The target is a DUF4926 domain-containing protein from Micromonosporaceae, possibly just one domain of it. The site spans strands, loops and a short helical stretch, and the binder is an antibody Fv.

Target sequence: MNELDVVLLTEDLPEDRLSAGSEGTIVHVFHAPDTAYEVEFTDERGDDIQVTLHPHQLTPSTGGEAGNTQAGSCRTGL

Starting binder: VH: QVQLQESGPELVKPGASVKISCKASGYTFTSYGISWVKQSNGKSLEWIGIIWPSNGVTNYNQKFKGKATLTVDQASSTAYMQLNSLTSEDSAVYYCVRWSFGNGDPTYWGQGTTLTVSS VL: DIVLTQSPSSIYASLGERVTLTCKASQDIEDLLNWFQQKPGKSPKTLIYRADKLADGVPSRFSGGGSGQDYSLTISSLEFEDIGIYYCLQLWYLPYTFGGGTRLEIK

A model of the two together, with the target as the first chain:
């Protein structure tokens, strides 16, 4: 997964007010010591937040039907 | 105790549609994606797609686009898969699955729904 | 699509033997590999998640290993109840894909 890829959260992050299935955008890729991603989400309040996530906490929104994702920086599915 | 309870076996004619249900219990339904898996001939496994109950977002395997439609009802904690334009090649066992992506939560499989398409 | 190649396709082994199954991915899958067992007429049962983590209620004779593209499942001492088909599954990239399975039988 690369910068600007659209991804989905695989688990709830309640401290960040994010639910599983929430759409985010990768804004940075960390390669060392292990792969991690800085991902920008819009939380349940509508605030933009960035969180650092590991590979198992994300799944790509591409490689299948990408048409379910709405354009823009607004929270998907709100 | 987490459980995924699927609807019972289906015997249908070619060209019909079927809607298989998967009732979830014992956990927060909106906290996990629900996948559907086809098992043919008791061995060959194919991922059909995933739906996220929190927001209804879906991803489909290209092979099943137009064949399968995934939906959820949050109020009843139930996931659904509709299969359209059935042929004998759709005869299989269909599982709903809540994956363990790696956060330590267990994977749960439904008991399977046998679909038989015959003329 | 990510291809998972399982080998061998069948194992015939004696009770108490150490058995190792392999799963090779066509690309790096970041350890997002699961192993599950299916017995005839039953729904699958997950044994290992994230390559090497034992699922709850699974006997400690099962272990997972590997990384990148090369993964393994080991049964340290085969028991009669271990008969069945073993599958690997990757959850890294869409579409999610399964291996073709390894059938395990007692000699």
């Amino acid at each position: 997964m690369n910068e600007l890829d659209v991804v989905l959260l695989t688990e709830d992050l309640p401290e960040d007010r994010l639910s599983a299935g929430s759409e985010g955008t990768i804004v940075h890729v960390f390669h060392a010591p292990d792969t991690a991603y800085e991902v920008e989400f819009t939380d349940e309040r509508g605030d933009d937040i960035q969180v650092t996530l590991h590979p198992h906490q994300l799944t790509p929104s591409t490689g299948g039907e990408a048409g379910n994702t709405q354009a823009g920086s607004c929270r998907t599915g709100l | 105790q987490v459980q995924l309870q699927e609807s019972g076996p289906e015997l249908v004619k070619p060209g019909a549609s079927v809607k298989i249900s998967c009732k979830a219990s014992g956990y927060t339904f909106t906290s996990y994606g629900i996948s559907w898996v086809k098992q043919s001939n008791g061995k060959s496994l194919e991922w059909i797609g995933i739906i996220w109950p929190s927001n209804g977002v879906t991803n489909y395997n290209q092979k099943f686009k137009g064949k399968a439609t995934l939906t959820v009802d949050q109020a009843s904690s139930t996931a659904y898969m509709q299969l359209n334009s059935l042929t004998s090649e759709d005869s299989a066992v269909y599982y709903c699955v809540r994956w363990s992506f790696g956060n330590g939560d267990p994977t749960y499989w439904g008991q399977g729904t046998t679909l038989t398409v015959s003329s | 699509d990510i291809v998972l190649t399982q080998s061998p396709s069948s194992i015939y082994a004696s009770l108490g033997e150490r058995v190792t199954l392999t799963c090779k991915a066509s690309q790096d899958i970041e350890d997002l590999l699961n192993w599950f067992q299916q017995k005839p007429g039953k729904s699958p049962k997950t044994l290992i998640y994230r390559a090497d983590k034992l699922a709850d209620g699974v006997p400690s004779r099962f272990s997972g290993g590997g990384s990148g593209q090369d993964y393994s499942l080991t049964i340290s001492s085969l028991e009669f109840e271990d008969i069945g088909i073993y599958y690997c599954l990757q959850l890294w990239y869409l579409p999610y894909t399964f291996g073709g399975g390894t059938r395990l039988e007692i000699k």

Numbering runs sequentially along each chain. Binder residues are marked heavy or light, and all others belong to the target. The incumbent is the best design so far. All structures and outcomes are computed, with no experiment to confirm them.

## Variant 1

Heavy T30 grazes D12 and A20, heavy N59 lies loosely near L8 and P60, and light Y96 hydrogen-bonds to T59. What happens to binding with heavy T30N + heavy N59W + light Y96Q?

Result: Predicted binding gets much weaker, and no reliable pose emerges. Tryptophan may crowd the site, or glutamine may fall short of T59.

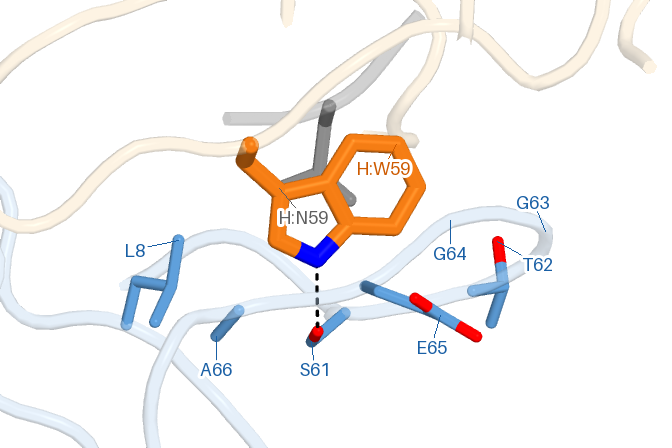
Heavy N59W near target L8, S61 and T62, with the old side chain gray, the new one orange and target residues blue. Each close-up shows one of several predicted models, with close polar atoms joined by dashes; the discussion ignores those that don't recur across predictions.

## Variant 2

Heavy N103 hydrogen-bonds to E11, light Y93 rests against P60, and light Y96 bonds to T59. Is heavy N103W + light Y93L + light Y96Q affinity-enhancing, affinity-reducing or neutral?

Result: Strongly affinity-reducing in the prediction, with the pose uncertain. Both variants containing light Y96Q fare badly, which suggests the tyrosine matters, though neither isolates it.

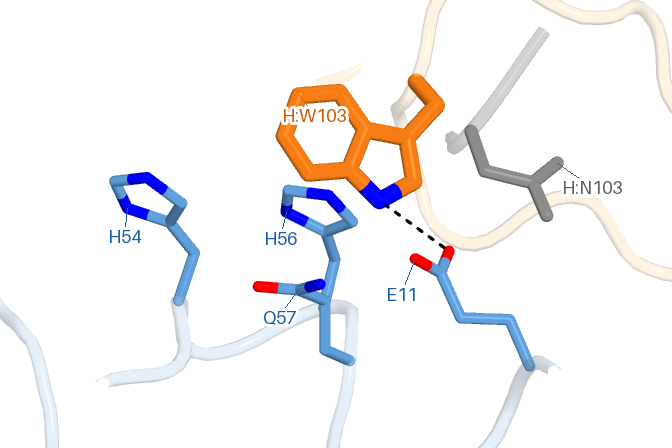
Heavy N103W beside target E11, H54 and H56.

## Variant 3

Heavy W52 covers L8, T10, A20 and G21, heavy V57 touches L8, and light E30 touches T35. True or false: heavy W52F + heavy V57R + light E30Y changes binding very little.

Result: True, as modelled, so the incumbent stays. The pose shifts, heavy F52 trades T10 for T59, and heavy R57 forms a salt bridge with E23. Light Y30 finds no steady partner, light W92 loses M1 and Y37, and light R50 loses its hydrogen bond to H56. Gains and losses may cancel.

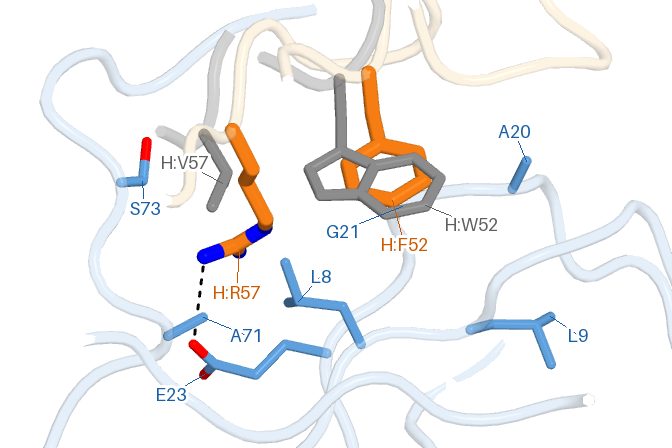
Heavy W52F + heavy V57R near target L8, A20, G21 and E23.

## Variant 4

Heavy S31 hydrogen-bonds to D12, light L32 contacts H56, and light L94 contacts T62. How does binding shift, if at all, with heavy S31I + light L32V + light L94F?

Result: Predicted binding shifts sharply downward, leaving no dependable pose. Isoleucine has no hydroxyl to offer D12, but either change in side-chain size on the light chain could also contribute.

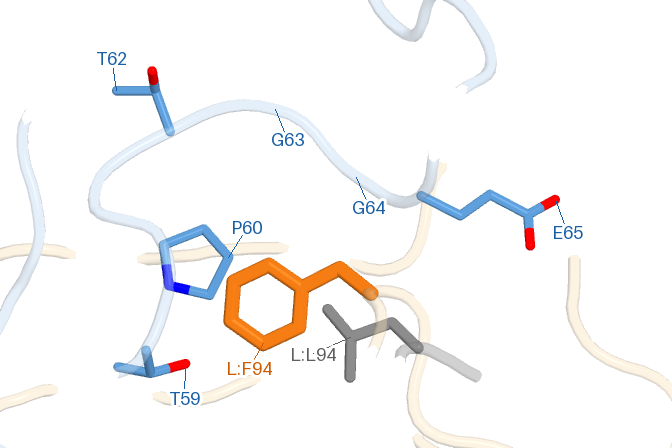
Light L94F near target T59, P60 and T62.

## Variant 5

Heavy W52 spans the patch around L8 and A20, while light W92 lies against M1, Y37 and P55. What does heavy W52F + light W92F do to binding?

Result: Binding is predicted to weaken. The pose moves, heavy F52 again swaps T10 for T59, and light F92 only brushes M1, Y37 and P60. Since heavy W52F appeared in a neutral variant, suspicion falls on the smaller ring at light 92, although the accompanying mutations differ.

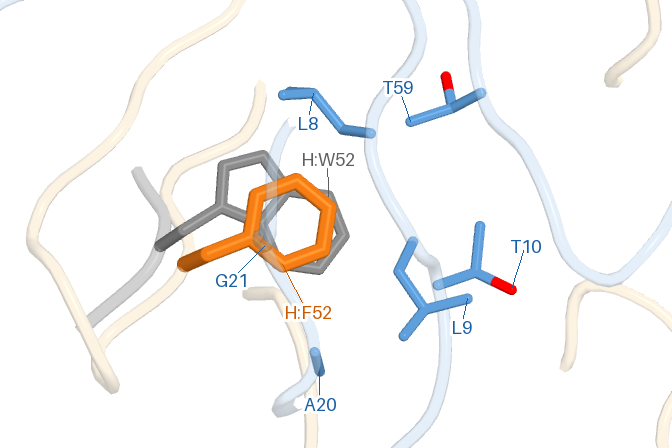
Heavy W52F among target L8, T10, A20, G21 and T59.

## Variant 6

Heavy T30 and heavy Y32 both skim A20, and light Y93 leans on P60. Classify heavy T30S + heavy Y32Q + light Y93H: enhancing, reducing or neutral?

Result: Computed affinity is greatly reduced, and the binder cannot be placed with confidence. These few contacts do not explain so large a drop.

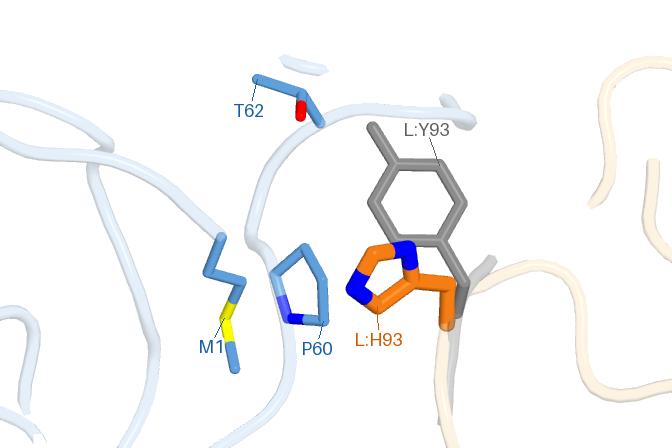
Light Y93H, laid onto the incumbent's pose, near target M1, P60 and T62.

## Variant 7

Heavy S31 bonds to D12, and heavy W52 covers the patch from L8 to G21. True or false: heavy S31T + heavy W52G leaves binding about the same.

Result: False; predicted binding deteriorates severely, with no trustworthy pose. Threonine keeps a hydroxyl, whereas glycine removes the whole aromatic surface, making heavy W52G the likelier cause.

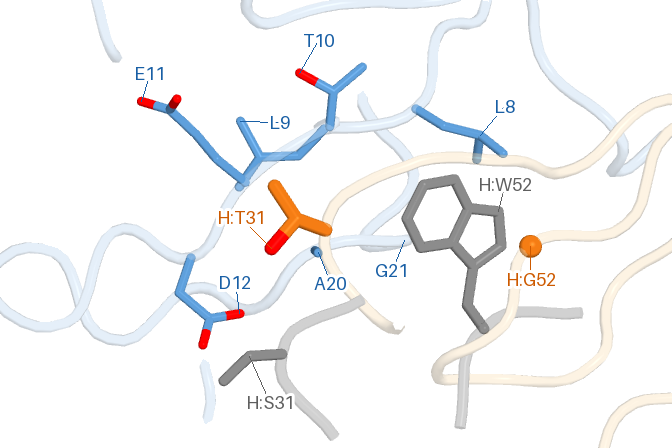
Heavy S31T + heavy W52G near target L8, T10, D12, A20 and G21.

## Variant 8

The heavy T58 backbone hydrogen-bonds to N68, heavy F101 touches T10, and light W92 meets M1, Y37 and P55. Which way does binding move with heavy T58N + heavy F101Q + light W92Y?

Result: Far downward in the prediction, and the pose is unresolved. A backbone bond can survive a side-chain swap, so the loss more plausibly comes from replacing one aromatic with an amide and shrinking another.

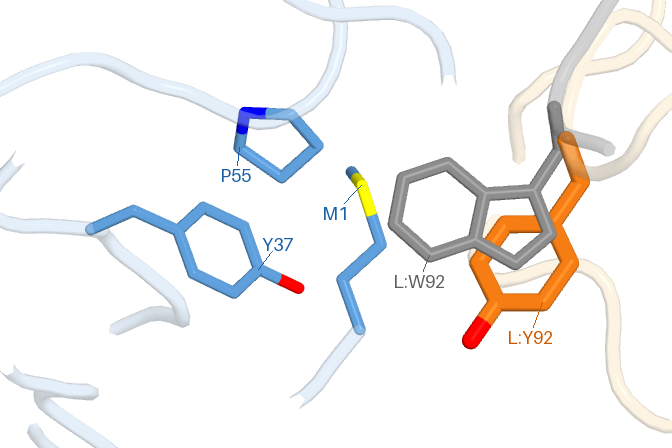
Light W92Y, laid onto the incumbent's pose, beside target M1, Y37 and P55.

## Variant 9

Light R50 lies against H56 and hydrogen-bonds to it, while light L94 touches T62. What happens with light R50K + light L94W?

Result: Expected binding becomes much weaker, without a credible pose. Lysine keeps the charge but lacks arginine's flat face for stacking on histidine, and tryptophan may be too bulky near T62.

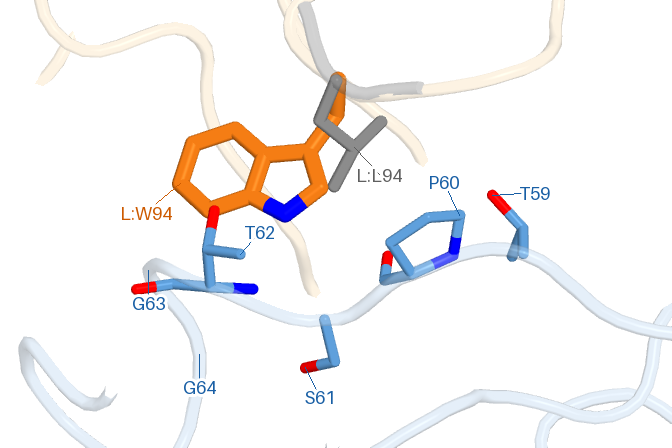
Light L94W near target P60, S61 and T62.

## Variant 10

Heavy F101 contacts T10, and light R50 engages H56. Does heavy F101S + light R50Q enhance affinity, reduce it or leave it alone?

Result: It markedly reduces predicted affinity, and no firm pose is found. Both replacements are smaller and probably cover less of the target.

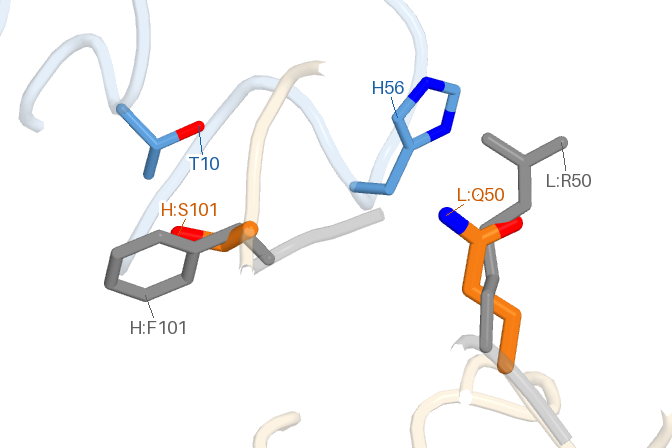
Heavy F101S + light R50Q with target T10 and H56.

## Variant 11

Light E30 touches T35, while light L91 has no steady partner on the target. True or false: light E30T + light L91M makes little difference to binding.

Result: False; predicted binding improves, and this variant becomes the incumbent. Light T30 settles against P55, while light M91 still makes no lasting contact. Heavy N59 gains a hydrogen bond to the P60 backbone, and light L94 takes over P60 from light Y93. Light R50 loses its hydrogen bond to H56, so that bond appears dispensable.

A small, uncharged residue may suit the proline and this acidic target better than glutamate, though light M91 could also help by reshaping its loop.

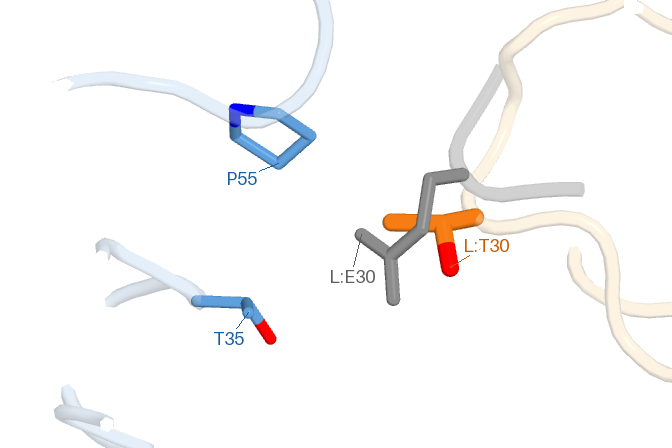
Light E30T with target T35 and P55.

## Variant 12

Heavy S54 hydrogen-bonds to the A20 backbone, heavy W99 has no stable target contact, and light L32 touches H56. How does binding respond to heavy S54N + heavy W99M + light L32I?

Result: It shifts upward in the prediction, and all three mutations join the incumbent. Heavy N54 gives up the bond and rests on S19, while light I32 reaches both P55 and H56. Heavy M99 makes no steady contact, but heavy F101 adds T59 and light W92 adds L58. Closer packing is a plausible reason, with no single mutation isolated.

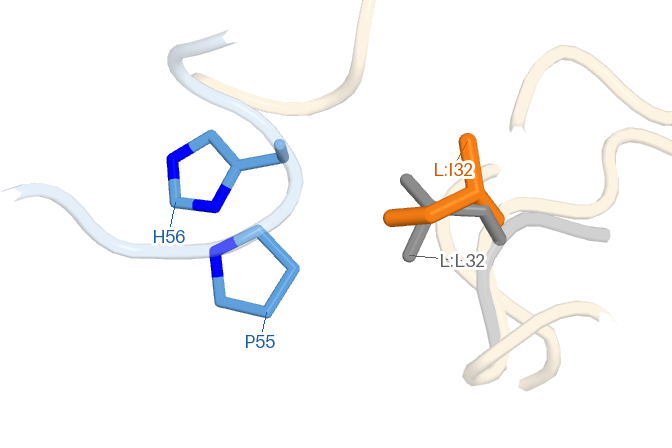
Light L32I beside target P55 and H56.

## Variant 13

Heavy N54 touches S19, and heavy F101 touches T10 and T59. Heavy N59 hydrogen-bonds to the P60 and T62 backbones and the T62 side chain. What follows from heavy N54S + heavy N59G + heavy F101G?

Result: Modelled binding gets far weaker, and the pose becomes unreliable. Serine was tolerated at heavy 54 before, so the glycines are likelier causes, removing a hydrogen-bonding amide and an aromatic ring.

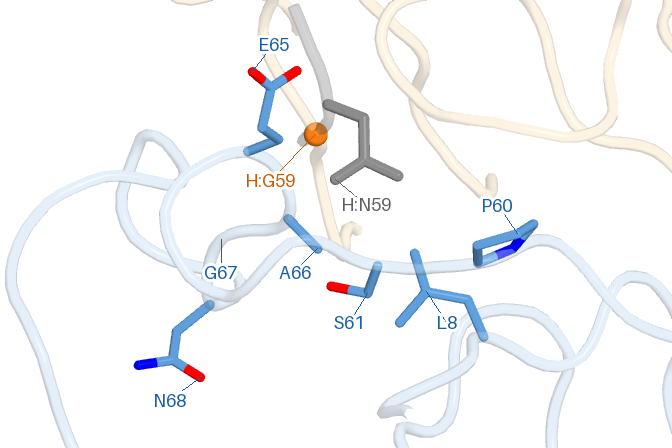
Heavy N59G near target L8, P60 and S61.

## Variant 14

Heavy G102 just brushes H56, and light L94 fits against P60 and S61. Is heavy G102N + light L94F enhancing, reducing or neutral?

Result: Predicted affinity is heavily reduced. Heavy N102 hydrogen-bonds to E11 and contacts H56, yet light F94 keeps only P60. Heavy N59 loses its bond to the P60 backbone and its packing against T62. The larger ring may disturb this segment, consistent with the other aromatic substitutions at light 94.

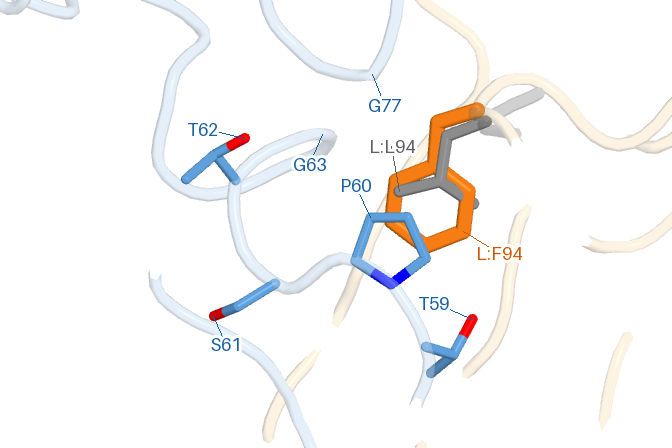
Light L94F near target P60, S61 and T62.

## Variant 15

Heavy T30 grazes D12 and A20, heavy W52 covers L8, T10, A20 and G21, and light W92 contacts M1, Y37, P55 and L58. True or false: heavy T30D + heavy W52F + light W92F hardly alters binding.

Result: False; computed binding deteriorates greatly. Heavy F52 loses T10, light F92 loses Y37 and L58, and heavy F101 loses T59. The smaller rings probably leave gaps, and heavy D30, still only grazing the target, may be repelled by D12.

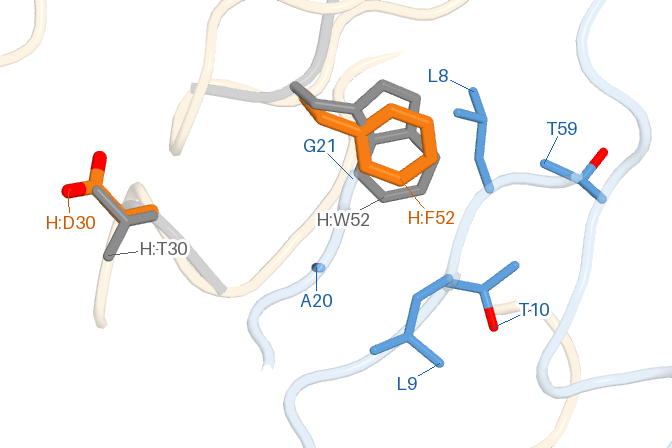
Heavy T30D + heavy W52F near target L8, T10, A20 and G21.

## The overall best

Variant 12 is best, carrying light E30T + light L91M + heavy S54N + heavy W99M + light L32I. Its predicted binding is far better than the starting design's, with moderate confidence in the interface.

Final binder: VH: QVQLQESGPELVKPGASVKISCKASGYTFTSYGISWVKQSNGKSLEWIGIIWPNNGVTNYNQKFKGKATLTVDQASSTAYMQLNSLTSEDSAVYYCVRMSFGNGDPTYWGQGTTLTVSS VL: DIVLTQSPSSIYASLGERVTLTCKASQDITDILNWFQQKPGKSPKTLIYRADKLADGVPSRFSGGGSGQDYSLTISSLEFEDIGIYYCLQMWYLPYTFGGGTRLEIK

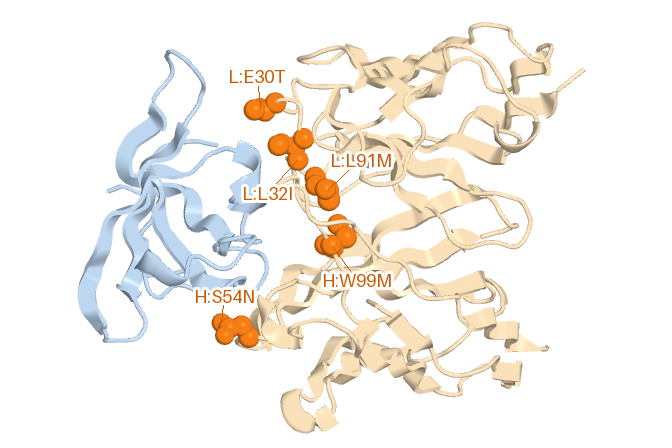
The whole final complex, with the target pale blue, the binder pale orange and side chains that differ from the start as orange spheres.

## What this target wants

The predictions favor large aromatics at three positions: light W92 against M1, Y37, P55 and L58; heavy F101 against T10 and T59; and heavy W52 over L8, T10, A20 and G21, where phenylalanine is tolerated in one combination. They also favor compact, uncharged side chains near P55 and H56, as in light T30 and light I32, with light R50 beside H56 and leucine at light 94.

Polar contacts complete the modelled interface: heavy S31 to D12, heavy N103 to E11, heavy N55 to the G21 backbone, heavy N59 to P60 and T62, and light Y96 to T59.

Because mutations come in groups, these preferences are inferences. The predictions argue against shrinking light W92, stripping the ring from heavy 52 or heavy 101, placing aromatics at light 94, and adding a hydrogen bond at the expense of the contacts around P60 and T62.